Biochemist: The target is a phage tail assembly protein from Lysinibacillus: MGKKEIKQVEVINENRLEKVFNEEGLENVIPLKRPVIFDGETFNEIVLDFEDMTGTDIEKAEAQFNAENPQNSLVMVKEMSKPFLAIVAAKAAKVHVDLIRSLSAPDYAKITTRTSFFLLSGK

The starting nanobody, numbered sequentially, is: QVQLVESGGGLVQAGGSLRLSCAASERNFNLLSMGWFRQAPGKEREFVAAINDDGSKTDYADSVKGRFTISRDNNKNTISLQMNSLKPEDTAVYYCAANWGFGDLRNRLVYEHWGQGTQVTVSS

Here is the predicted structure of the unmutated complex.
Amino acid sequence: MGKKEIKQVEVINENRLEKVFNEEGLENVIPLKRPVIFDGETFNEIVLDFEDMTGTDIEKAEAQFNAENPQNSLVMVKEMSKPFLAIVAAKAAKVHVDLIRSLSAPDYAKITTRTSFFLLSGK
Amino acid sequence: QVQLVESGGGLVQAGGSLRLSCAASERNFNLLSMGWFRQAPGKEREFVAAINDDGSKTDYADSVKGRFTISRDNNKNTISLQMNSLKPEDTAVYYCAANWGFGDLRNRLVYEHWGQGTQVTVSS
Repeated sequence: MGKKEIKQVEVINENRLEKVFNEEGLENVIPLKRPVIFDGETFNEIVLDFEDMTGTDIEKAEAQFNAENPQNSLVMVKEMSKPFLAIVAAKAAKVHVDLIRSLSAPDYAKITTRTSFFLLSGK
Repeated sequence: QVQLVESGGGLVQAGGSLRLSCAASERNFNLLSMGWFRQAPGKEREFVAAINDDGSKTDYADSVKGRFTISRDNNKNTISLQMNSLKPEDTAVYYCAANWGFGDLRNRLVYEHWGQGTQVTVSS
């Protein structure tokens, strides 16, 4: 009875930690310092699911980035471009990029920095 | 820079057919998921049909299922909407829309690019 209940509680707690952090200990769930309302919904956090992203998703992010501004095709190091990072973050979070770009500056910086680290390191 | 241009709208009697077309000015058209939406006067823009990037998956609003068929031609950078058994309730401006990624293709808010629309009028 108690031993089985303790194991279930431990598994739940471990799954919650794994939900918040990936296998490398990096944040998957980013709490927002300033919640945002987007199209009538309140977002208190952004969930970045990089593990399910494919190379095609990155190619789609590049195509979208280039389509936003013709000069974007000239950007050599997109992994340091905030507009590109916002697109990749939006795809990882499965939200419209306008939501990401509407975040407070500190929240936007944290999310785009986390995204840049993913693109540069695979983690 | 993605430009979407709809054509094929017009006036048709109830029970008739129309075929809408949407041409896209995008070299990476094969990476876009595409949708059709419609808006009647005084109503919100509503989902009609969607097709994923390689055409392997389609989805339809219940009100048009069995009557409308979405298709795409990635060699011509076009999508089409074959509309059969048209009803006066189908009268609306029809919009072509494009999406670069994930998301619920029934949700108009995931689409980054929109055409200017083509009028379809179904008379009784």

Structural biologist: All structures and binding effects here are computed rather than measured.

Biochemist: The first mutant is G103R/L109F, in the binder's CDR3. G103 has no steady contact, and L109 rests against target D39. Would this be a gain or a loss for binding?

Structural biologist: A predicted gain, so it becomes the template, the best design so far. R103 forms salt bridges with target D52 and D57, while F109 stays against D39. Offering a positive charge to those acids plausibly helps, though neither substitution is tested alone.

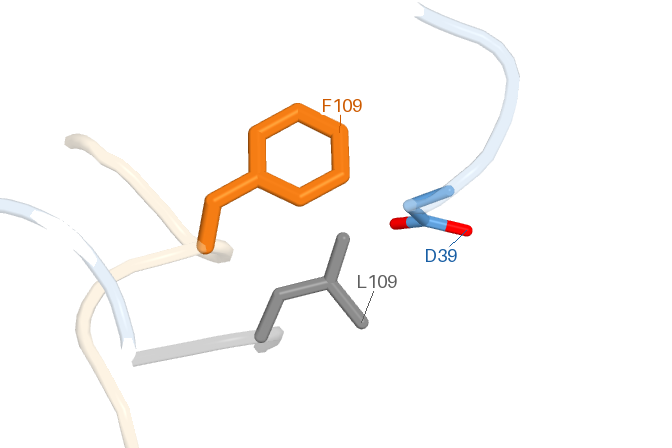
L109F beside target D39, with the old side chain gray, the new one orange and target residues blue. In every panel, a dashed line is a polar contact in that particular model; only those that persist from model to model count as bonds in the text.

Biochemist: Next is F102D, in CDR3, where the phenylalanine lies against target A90, K91 and K94. Is the effect on affinity positive, negative or null?

Structural biologist: Strongly positive in the prediction, and the template now includes it. D102 only grazes target D57 and K60, but binder R103 gains packing on D52 and a hydrogen bond to the K91 backbone. Removing the ring may let the loop settle, and an acid may suit the nearby lysines.

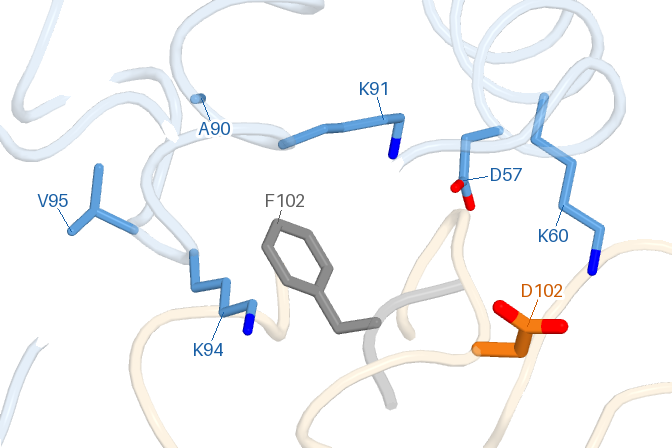
F102D with target D57, K60, A90, K91, K94 and V95.

Biochemist: In CDR3, W100 covers the target's helical A63, Q64 and A67, and its backbone hydrogen-bonds to K91. Does W100Y bind less or more avidly than the template?

Structural biologist: Less avidly, the model suggests. Tyrosine keeps the other contacts but no longer reaches A67, and binder L31 loses its backbone hydrogen bond to target K60. The larger indole probably covers this alanine-rich surface better.

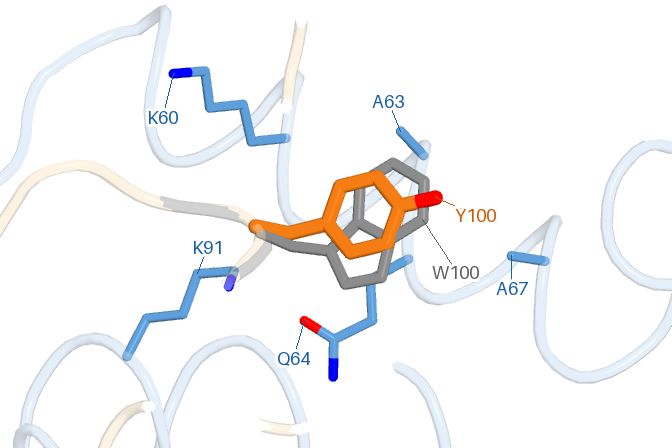
W100Y with target K60, A63, Q64, A67 and K91.

Biochemist: E26, in CDR1, just brushes target A67. Does E26Q make this a weaker binder?

Structural biologist: No, predicted binding is essentially unchanged, so the template stays. Q26 is just as peripheral, and a backbone hydrogen bond gained between binder Q1 and target A67 brings no clear benefit. The charge here seems unimportant.

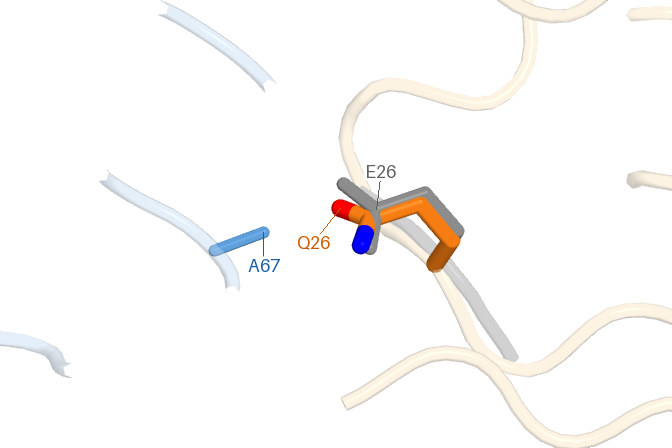
E26Q beside target A67.

Biochemist: Now R103W/N107Y, both in CDR3. R103 bridges target D52 and D57, and N107 hydrogen-bonds to the backbone of target K94. Does this strengthen the binder's hold?

Structural biologist: No, modelled binding gets much weaker, and the pose shifts. W103 lies on target K91 and K94 and bonds to the K94 backbone, while Y107 meets target M1 and G2. Bulky rings replacing polar contacts may displace the loop, but I cannot divide the blame.

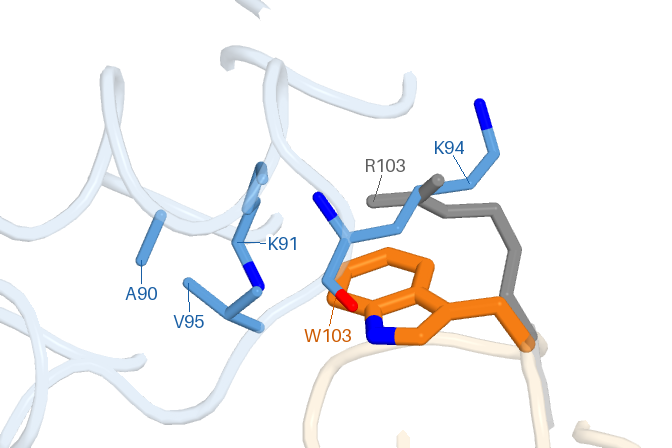
R103W with target A90, K91, K94 and V95, the old binder laid onto the new pose.

Biochemist: D53, in CDR2, forms a salt bridge with target K60, and D102 lightly touches D57 and K60. Would D53R/D102E be a gain or a loss?

Structural biologist: A large predicted loss, with no reliable placement of the binder. Arginine would put a positive charge opposite K60, which is a likely cause, although the longer acid at 102 could contribute.

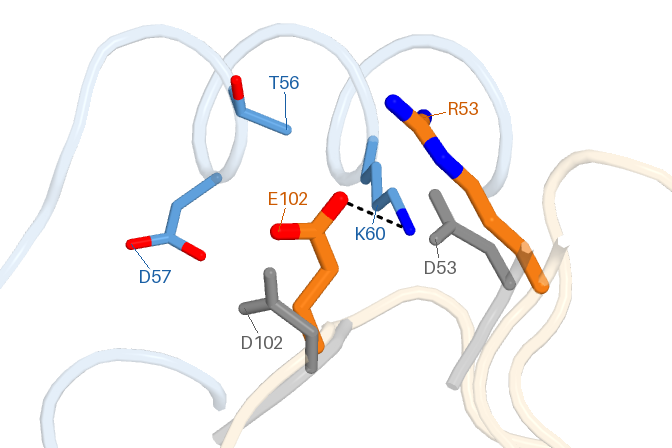
D53R/D102E with target T56, D57 and K60.

Biochemist: E112, in CDR3, touches target Q64, pairs with K91 and bonds to H96 through its backbone. Is the effect of E112L positive, negative or null?

Structural biologist: Negative, as computed. Leucine rests on Q64 and H96, but both polar links disappear. Binder R103 also loses its salt bridge to target D52, and binder R108 its hydrogen bond to the D39 backbone. Nonpolar contact apparently cannot replace the charge pair.

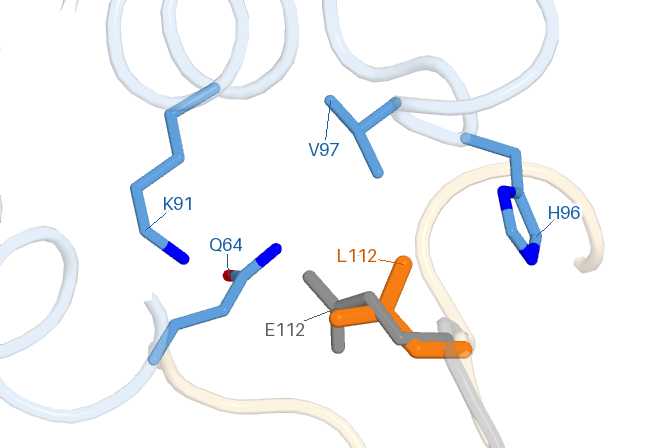
E112L with target Q64, K91, H96 and V97.

Biochemist: N107E alone replaces the asparagine bonded to the target's K94 backbone. Does it bind less or more avidly than the template?

Structural biologist: Far less avidly, by prediction. E107 scarcely reaches K94, and although binder D104 gains a salt bridge to that lysine, binder R103 loses its bridge to target D52. Asparagine's short amide can donate a hydrogen bond, which glutamate's carboxylate cannot, and that may be what this spot needs.

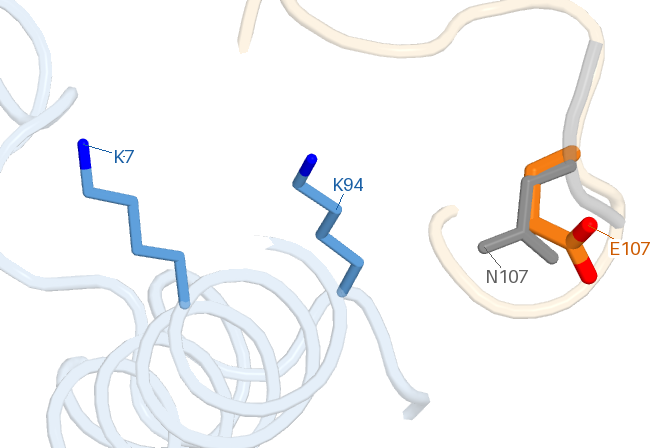
N107E with target K7 and K94.

Biochemist: G101, in CDR3, makes glancing contact with target K60 and K91. Does G101E make this a weaker binder?

Structural biologist: Yes, it is expected to be much weaker, and no dependable pose emerges. The lysines might seem to invite an acid, but target D57 is also close. There may be little room for a side chain, or the loop may need glycine's flexibility.

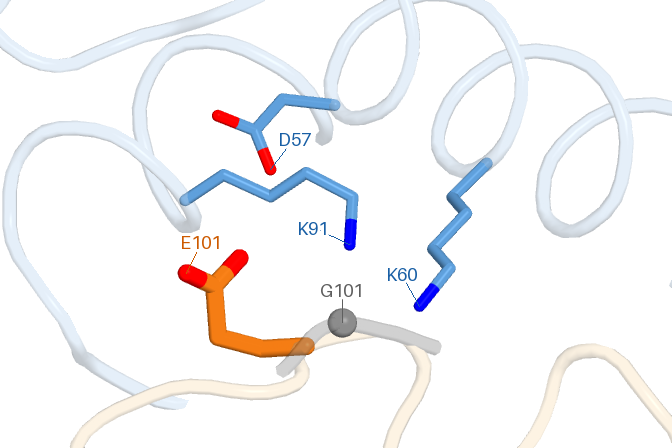
G101E with target D57, K60 and K91.

Biochemist: Then comes D102G/F109N. D102 grazes target D57 and K60, while F109 sits against F38, D39, E41 and F43 and pairs backbone to backbone with H96. Does this strengthen the hold?

Structural biologist: No, predicted binding weakens sharply. G102 has no lasting contact, and N109 keeps the H96 bond but trades the ring's packing for a hydrogen bond to target E41. Binder L31 and W100 also lose their backbone bonds. The loop may be less well seated, through either substitution or both.

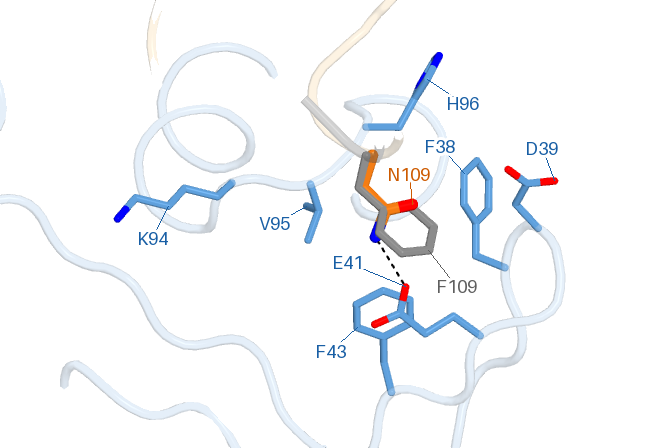
F109N with target F38, D39, E41, F43 and H96.

Biochemist: L31, in CDR1, bonds through its backbone to target K60, and R103 engages D52, D57 and the K91 backbone. Would L31D/R103G be a gain or a loss?

Structural biologist: A loss, in the model. D31 merely skims target K60 and A63, and G103 makes no stable contact. Both positions give up polar links, which could explain the decline without singling out either.

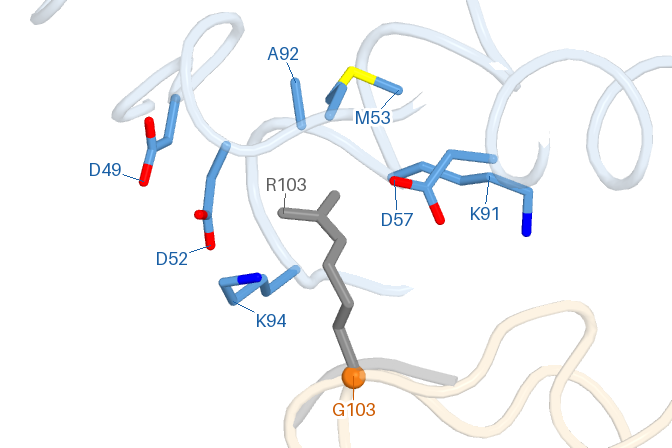
R103G with target D52, D57, K91 and K94.

Biochemist: In CDR3, D104 leans on target K94, and Y111 hardly touches H96. Is the effect of D104V/Y111K positive, negative or null?

Structural biologist: The computed effect is negative, and the binder adopts a different pose. V104 just brushes target D39, and K111 finds no consistent partner. Removing an acid and adding a base may be unfavorable near the target's lysines, but the new pose makes that uncertain.

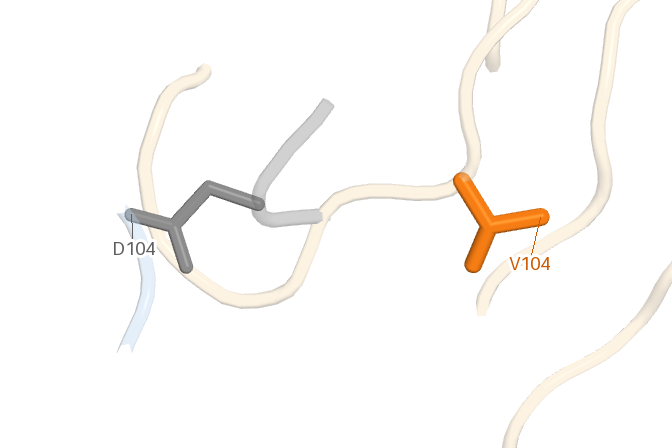
D104V, with the old binder laid onto the new pose and no target residue close enough to draw.

Biochemist: R103F/F109G replaces both the arginine bridging target D52 and D57 and the ring lying on F38 and F43. Does it bind less or more avidly?

Structural biologist: About equally avidly, according to the prediction, so the template stands. The pose shifts, with F103 against target K94 and G109 making only faint contact. Binder N28 now packs on target A63, L31 on K60, and Y111's backbone bonds to H96. These may compensate, so neither original side chain looks indispensable.

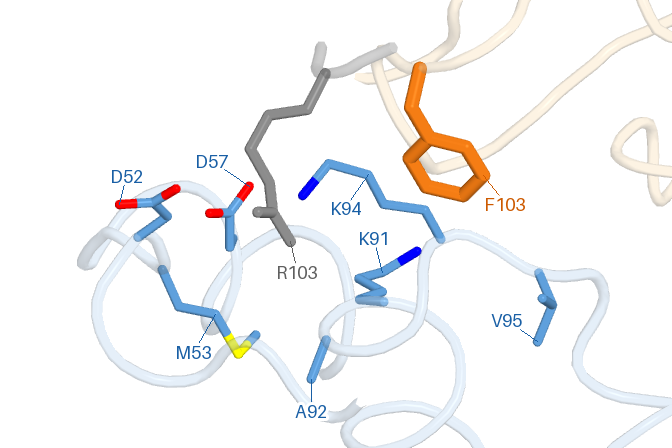
R103F with target D52, D57, K91 and K94.

Biochemist: Y111S alone replaces the tyrosine that only brushes target H96. Does it make this a weaker binder?

Structural biologist: Yes, far weaker in the prediction, with no trustworthy pose. The target contacts do not explain that. The ring may support the shape of CDR3 itself.

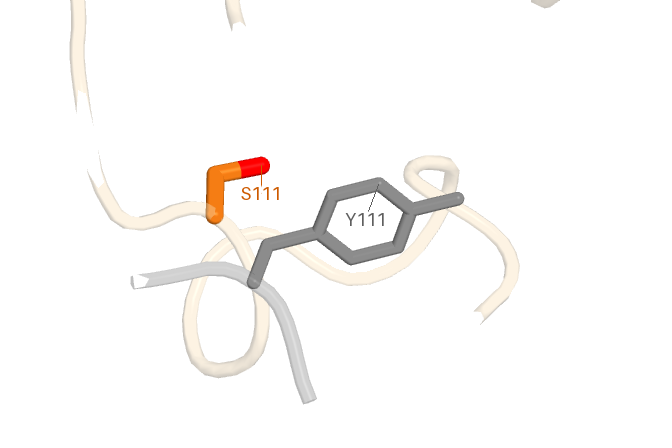
Y111S, with no target residue close enough to draw.

Biochemist: L31's backbone bonds to target K60, and G101 sits near K60 and K91. Does L31E/G101L strengthen the hold?

Structural biologist: No, modelled binding gets weaker. E31 keeps the backbone bond, and L101 packs against target D57, K60 and K91, but binder W100 and R103 both lose their hydrogen bonds to K91. Crowding at 101 would also fit the G101E result, though L31E may contribute.

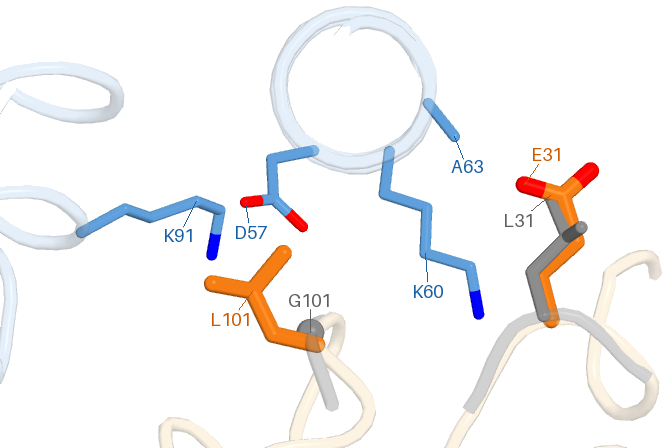
L31E/G101L with target D57, K60, A63 and K91.

Biochemist: Which design is best overall?

Structural biologist: The one carrying F102D/G103R/L109F. It is predicted to bind far better than the starting nanobody, with moderate confidence in the modelled interface. Its sequence is: QVQLVESGGGLVQAGGSLRLSCAASERNFNLLSMGWFRQAPGKEREFVAAINDDGSKTDYADSVKGRFTISRDNNKNTISLQMNSLKPEDTAVYYCAANWGDRDLRNRFVYEHWGQGTQVTVSS

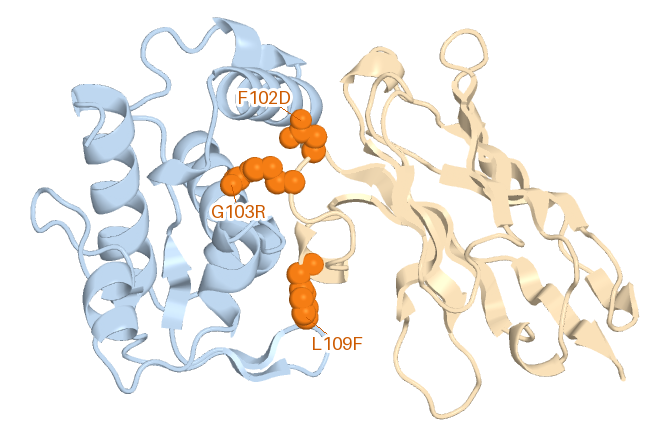
The final complex, with the target pale blue, the binder pale orange and side chains that differ from the start as orange spheres.

Biochemist: What does this target want from a binder?

Structural biologist: The predictions favor an interface carried mostly by CDR3, with charges matched locally. The binder's W100 supplies a broad ring over target A63, Q64 and A67, E112 an acid for K91, and N107 a short amide for the K94 backbone. Binder D53 pairs with target K60, and R108 with target D39, though neither is tested alone. In this pose, binder R103 meets the target acids D52 and D57, and F109 covers F38 and F43, but a shifted pose does about as well without both.

Small contacts can hide important positions, since the predictions also favor glycine at binder 101, aspartate over phenylalanine at 102 and tyrosine at 111. They argue against a smaller ring at 100, added bulk at 101, an acid at 107, leucine at 112 and, less certainly, a positive charge at 53.